# Reading a nanobody interface with a Lactococcus protein

The starting design is a 126-residue nanobody that sets its CDR2 and CDR3 loops against the strands and neighbouring helices of its target, a DNA endonuclease I-HmuI-like NUMOD-like domain-containing protein from Lactococcus. However plausible they look, the structures and binding effects described here are computed, not measured.

Target sequence: MTTWTDEMKAQVSKKWLNPFIVLDYKDDVVGVYRNSKQCERENEFGFSSMGIRNCLNGRAKTHKGFRFEKISIELYKESTGEE

Starting nanobody: EVQLVESGGGLVQAGGSLRLFCAASGFDVDGGLNAWLRQAPGKRREWVADIVLINRVRYADSVKDRFTISRDNAKNTVSLQMNSLKPEDTAIYFCARRENVPTSFYGREEEFYDYWGQGTQVTVSS

This is the structural model for those sequences.
């Protein structure tokens, strides 16, 4: 069975490509995401899109004890294999 | 075909150093995630170190400040410099590869990795 929903999700996610990494208290990278909506949906720590965006735009240093750092689209694609 | 081949293991006295090498073929070591794990007799395999996002490195607390993971893109190798070795570091060391980094990668267990080398024995005598 073709999963139409998976293809639709991939197309929508490409439209919102503003990638970033998530760093824990030791500054270890623990995640990489296409955008804040994906991160809110998929993270295990209860991150909200608002909390993530506040960190990415410099309004807050941390959200739930984590830091968030923008990365280039090129680095994101090289790391994840996404085209 | 993806292959990972470890080398550089051996017998060393406590306090000594070894450098492990992982030769990769079938993929470029500058992408994805490349890791070293180890398995001591009777124990679960333990994550040791990895390199991801070109140059972001991570280490297990037990090896922090003693081990250094690095990558040589020209030779397509990943290496592990192990200094101040302790008998507790005795294990079979494996290099492992995850092709595409998932969104969350706290997971450092066997199921995370797509490919494994055969392993190289490191034995640290007291």
């Amino acid at each position: 069975m073709t999963t139409w929903t998976d293809e639709m999700k991939a197309q929508v996610s490409k439209k919102w490509l503003n990638p970033f990494i998530v760093l824990d208290y030791k500054d270890d990278v623990v995640g990489v995401y296409r955008n804040s909506k994906q991160c809110e949906r998929e993270n295990e720590f209860g991150f909200s899109s608002m909390g993530i965006r506040n960190c990415l735009n410099g309004r807050a240093k941390t959200h739930k004890g984590f830091r968030f750092e923008k990365i280039s689209i090129e680095l994101y694609k090289e790391s994840t294999g996404e085209e | 075909e993806v292959q990972l081949v470890e080398s550089g293991g051996g017998l060393v006295q406590a306090g000594g150093s070894l450098r492990l090498f992982c030769a990769a073929s079938g993929f470029d070591v500058d992408g994805g995630l490349n890791a070293w794990l180890r398995q001591a007799p009777g124990k679960r395999r333990e994550w040791v170190a990895d390199i991801v996002l070109i140059n972001r490195v991570r280490y297990a607390d037990s090896v922090k400040d003693r081990f250094t993971i690095s990558r040589d893109n020209a030779k397509n190798t990943v290496s592990l410099q192990m200094n101040s070795l302790k008998p507790e570091d005795t294990a079979i060391y494996f290099c492992a590869r995850r092709e595409n980094v998932p969104t969350s990668f706290y997971g450092r267990e066997e199921e995370f990795y797509d490919y494994w080398g055969q392993g190289t024995q490191v034995t640290v005598s007291s």

Residues are numbered sequentially along each chain, not by an antibody scheme. In CDR2, L53 and I54 meet a hydrophobic patch formed by the target's I21, V29 and L75, with the binder's R56 and R58 alongside. Framework residue D61 forms a salt bridge with target K26. In CDR3, V101, T103 and F105 make backbone hydrogen bonds to target S79, V32 and V30, respectively.

## The binder residues around target V29

The first design, R56K in CDR2, is predicted to impair binding severely. Arginine lies against target V29 and forms a salt bridge with E69, whereas the lysine version cannot be placed reliably. Lysine keeps the charge, so charge alone seems insufficient here.

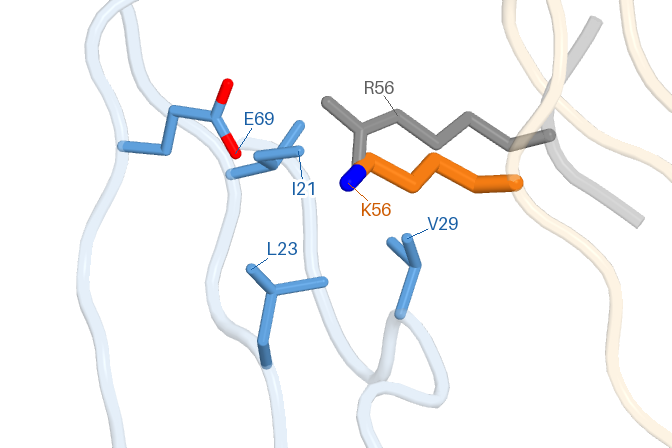
R56K near target I21, L23, V29 and E69, with the old side chain in gray, the new one in orange and target residues in blue. Each close-up shows one of several predicted models, with close polar atoms joined by dashes; the description keeps to bonds found in a majority of the models.

R58L, also in CDR2, brings a large predicted loss. Arginine rests on target D28 and hydrogen-bonds to the backbone of V29. The variant has no dependable pose, but a hydrophobic side chain may be a poor neighbour for this acidic loop.

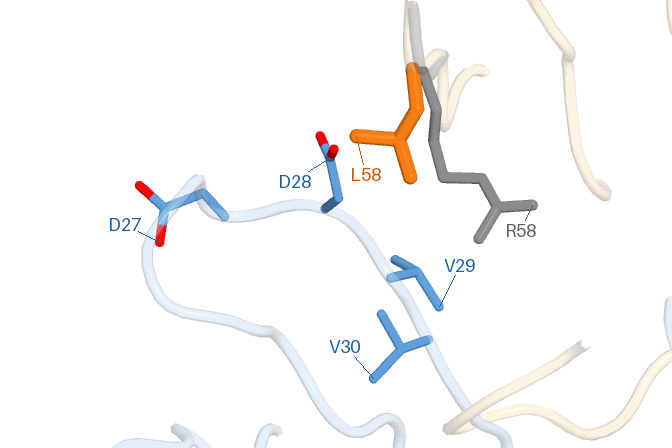
R58L beside target D27, D28, V29 and V30.

In CDR3, F105E is expected to reduce affinity sharply. The phenylalanine covers target V29, V30 and G31, and with glutamate no clear binding mode emerges. Burying a charge against that nonpolar stretch would probably be costly.

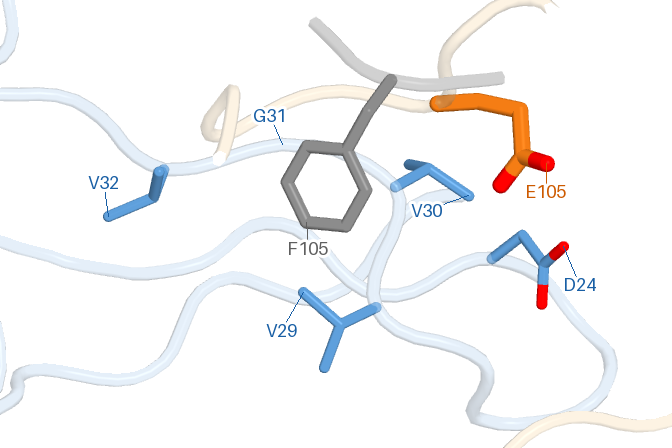
F105E with target D24 and V29 through V32.

## CDR2 and the target's C-terminal helix

I54R is predicted to improve binding. Like isoleucine, arginine touches target L75, but it also reaches E78 to form a salt bridge. Its long hydrocarbon stem and charged tip seem to suit a helix with both greasy and acidic residues. Elsewhere, binder F105 gains contact with target V32. This becomes the working design.

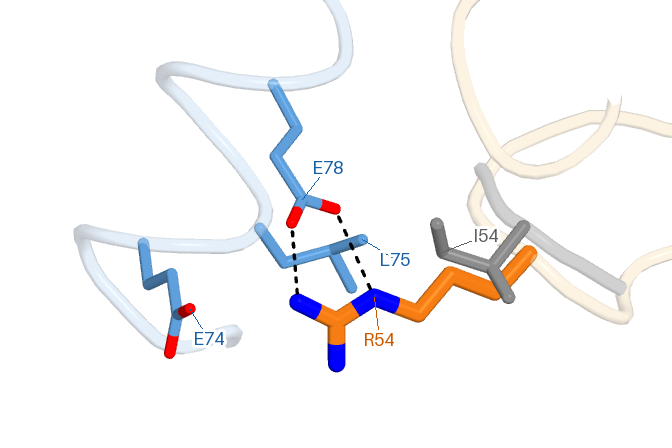
I54R next to target E74, L75 and E78.

Next door, L53I gives a large predicted loss. Leucine nestles among target I21, V29 and L75, while its isomer leaves the nanobody's placement uncertain. Isoleucine is similarly hydrophobic but branches closer to the backbone, which suggests that shape matters here.

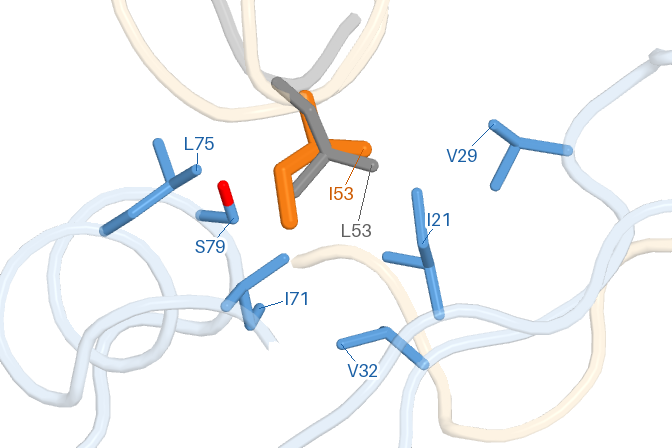
L53I among target I21, V29, I71 and L75.

## Along the target's strands

With R56H, predicted affinity stays about the same. Histidine gives up the salt bridge to target E69, keeps contact with V29 and adds I21. A flat side-chain group, which arginine and histidine have and lysine lacks, may count for more than charge. The working design keeps R56.

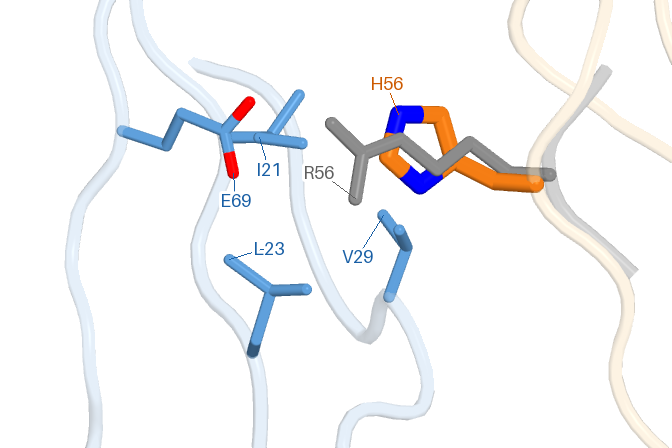
R56H facing target I21, L23, V29 and E69.

Changing the binder by F105N is expected to reduce affinity greatly. The ring spans target V29 through V32 in the working design, and no trustworthy pose is found with asparagine. A small amide presumably cannot replace that broad nonpolar cover.

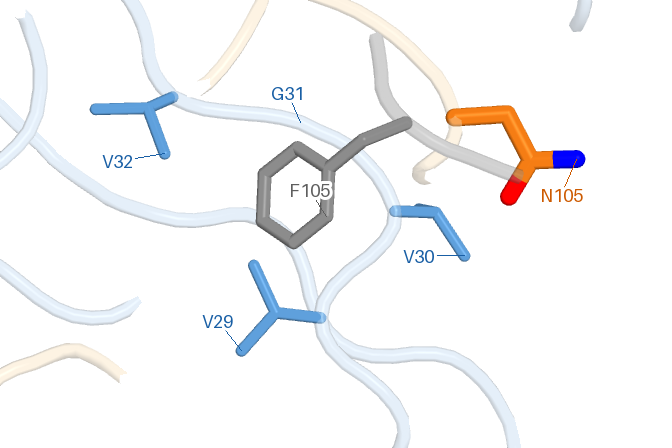
F105N over target V29, V30, G31 and V32.

## The acidic edges beside CDR2

R54M is predicted to impair binding badly. Arginine leans on target L75 and pairs with E78; how the methionine variant would sit is unresolved. Methionine is long and flexible but neutral, so the missing charge is a likely contributor.

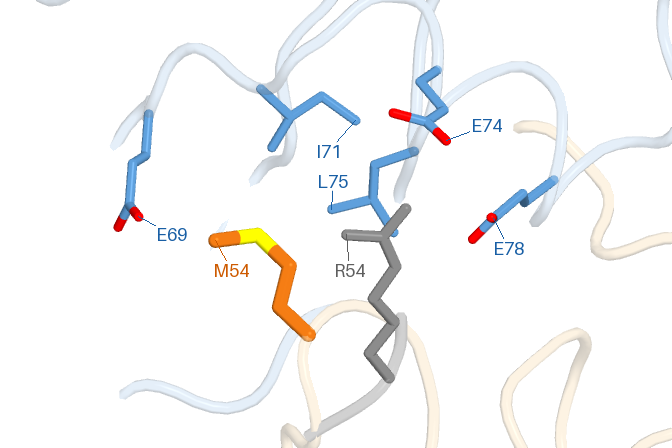
R54M near target I71, E74, L75 and E78.

R58G leaves predicted binding essentially unchanged. Glycine only grazes target D28, and the hydrogen bond to V29 disappears. Other contacts shift too: binder V52 meets target V29, and binder Y59 and D61 gain hydrogen bonds to target K26 and Y25, respectively, while binder T103 lets go of target V32, Y33 and E42. These gains and losses may roughly cancel. R58 stays in the working design.

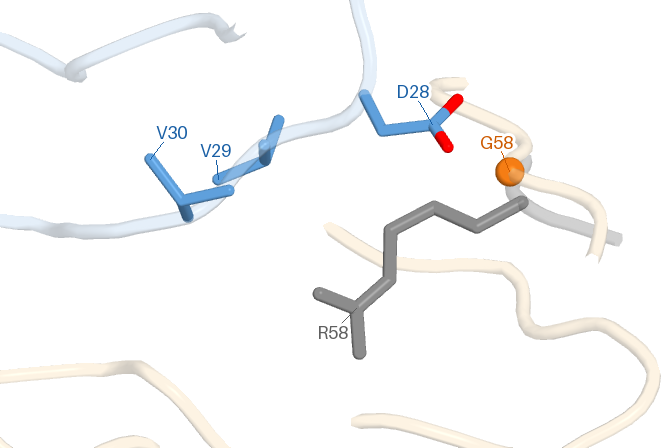
R58G beside target D28, V29 and V30.

At the same position, R58W produces a large predicted loss. Arginine's contacts with target D28 and V29 give way to a complex too uncertain to interpret. Since glycine is tolerated while leucine and tryptophan are not, the trouble probably lies in hydrophobic bulk more than in losing arginine.

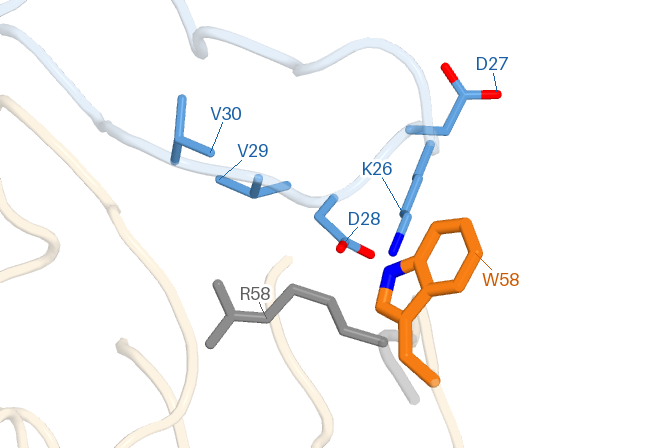
R58W alongside target K26 through V30.

## CDR3 near target Y33

T103P is expected to enhance affinity. Proline keeps threonine's backbone hydrogen bond with target V32 and its contact with Y33, but drops the hydrogen bond to E42. Binder N100 also picks up target G81. Proline's ring restricts the backbone and may hold CDR3 in a shape suited to binding, outweighing the lost bond. P103 joins R54 in the working design.

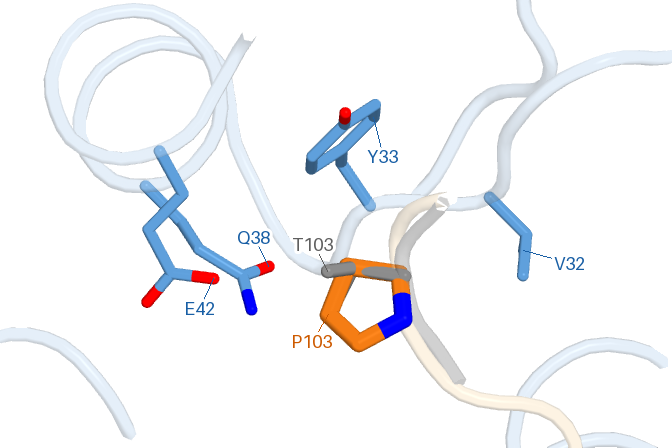
T103P with target V32, Y33, Q38 and E42.

## CDR2 around target L75

For L53Q, the result is a steep predicted loss. Leucine now touches target S79 as well as I21, V29 and L75, and the glutamine variant finds no convincing fit. A polar amide would likely lack hydrogen-bond partners in this mostly hydrophobic patch.

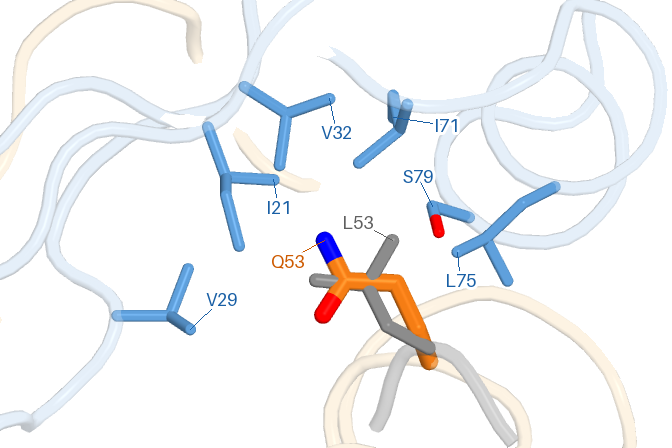
L53Q among target I21, V29, L75 and S79.

R54L is expected to reduce affinity substantially. In the working design, arginine forms salt bridges with target E74 and E78, whereas leucine retains only the contact with L75. Binder L53 also loses target V29, and binder R56, though it gains target L23, ends up near the like charge of target R67. As with methionine, a neutral side chain appears to serve this acidic helix less well.

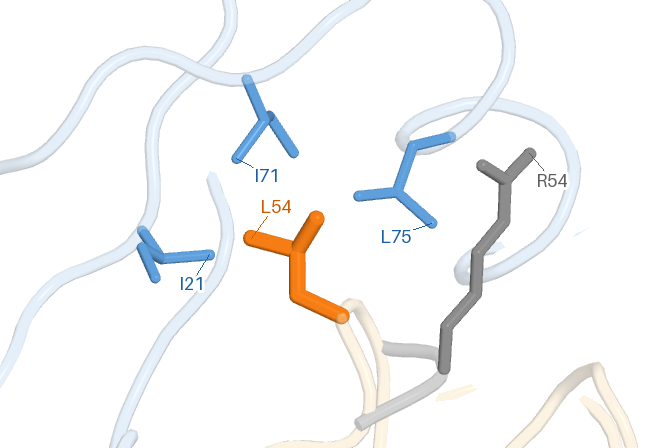
R54L near target I21, I71 and L75.

L53V is predicted to impair binding heavily. Valine is shorter than leucine and may fail to span target I21, V29, L75 and S79, though there is no reliable structure to confirm this. Taken with isoleucine and glutamine, it suggests that the patch needs both leucine's shape and its nonpolar character.

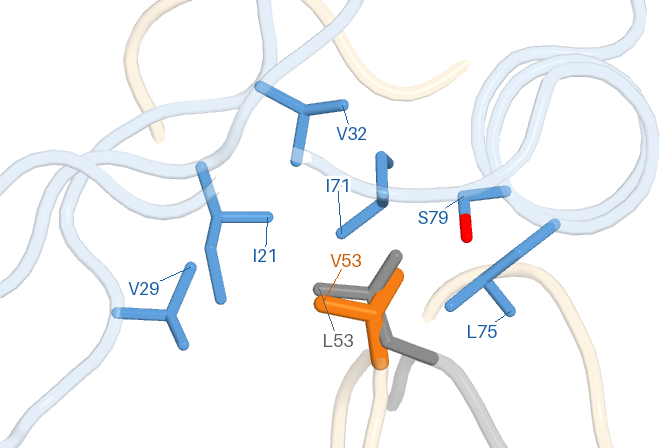
L53V with target I21, V29, L75 and S79.

## CDR3 from the strand to the helix end

F105N, this time in the design carrying P103, again brings a large predicted loss. Asparagine hydrogen-bonds to target E44, but the cover over V29 through V32 and the backbone bond to V30 are gone. Binder V101 also loses touch with target T80. The new polar contact seems a poor trade for the ring.

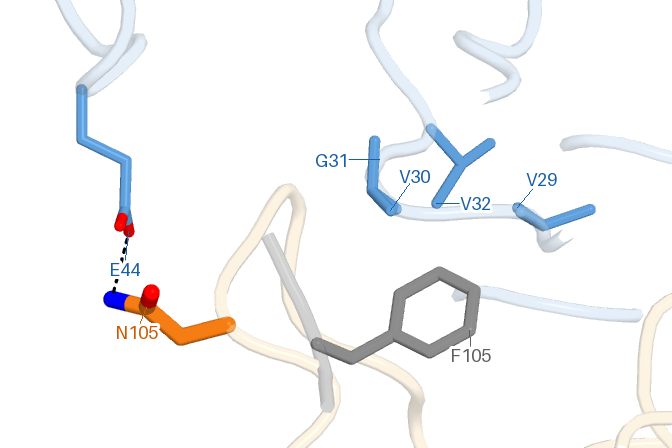
F105N with target V29 through V32 and E44.

N100Y yields a predicted gain. Tyrosine lies against target T80 and G81, just as asparagine does. Elsewhere, binder D30 no longer sits close to the like charge of target E78, and binder V101 loses contact with target T80. A broader ring surface or eased repulsion could help, but the contacts do not settle the cause. The change is kept.

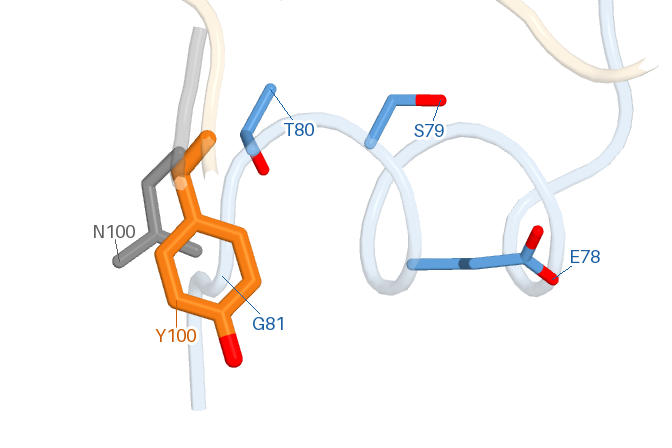
N100Y beside target E78, S79, T80 and G81.

## The whole interface

The best design overall combines I54R, T103P and N100Y. It is predicted to bind far better than the start, and its interface is modelled with confidence.

Final nanobody: EVQLVESGGGLVQAGGSLRLFCAASGFDVDGGLNAWLRQAPGKRREWVADIVLRNRVRYADSVKDRFTISRDNAKNTVSLQMNSLKPEDTAIYFCARREYVPPSFYGREEEFYDYWGQGTQVTVSS

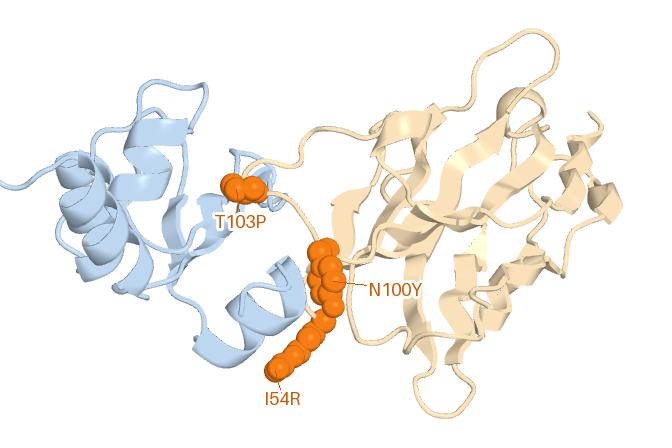
The final complex, with the target in pale blue, the binder in pale orange and the side chains changed by I54R, N100Y and T103P as orange spheres.

The predictions favor a binder with a closely fitted hydrophobic centre: leucine at 53 against target I21, V29 and L75, and phenylalanine at 105 across V29 through V32. Around it, they favor arginine at 54 for the acidic helix, proline at 103 beside target Y33, and tyrosine at 100 over target T80 and G81. CDR3's backbone hydrogen bonds and the salt bridge from binder D61 to target K26 complete the modelled interface.

Binder positions 56 and 58 allow selective freedom, with histidine at 56 or glycine at 58 each predicted to do about as well as arginine. The changes to avoid, by these predictions, are lysine at 56, hydrophobic bulk at 58, neutral replacements for R54, beta-branched or polar residues at 53, and polar or acidic substitutes for the ring at 105.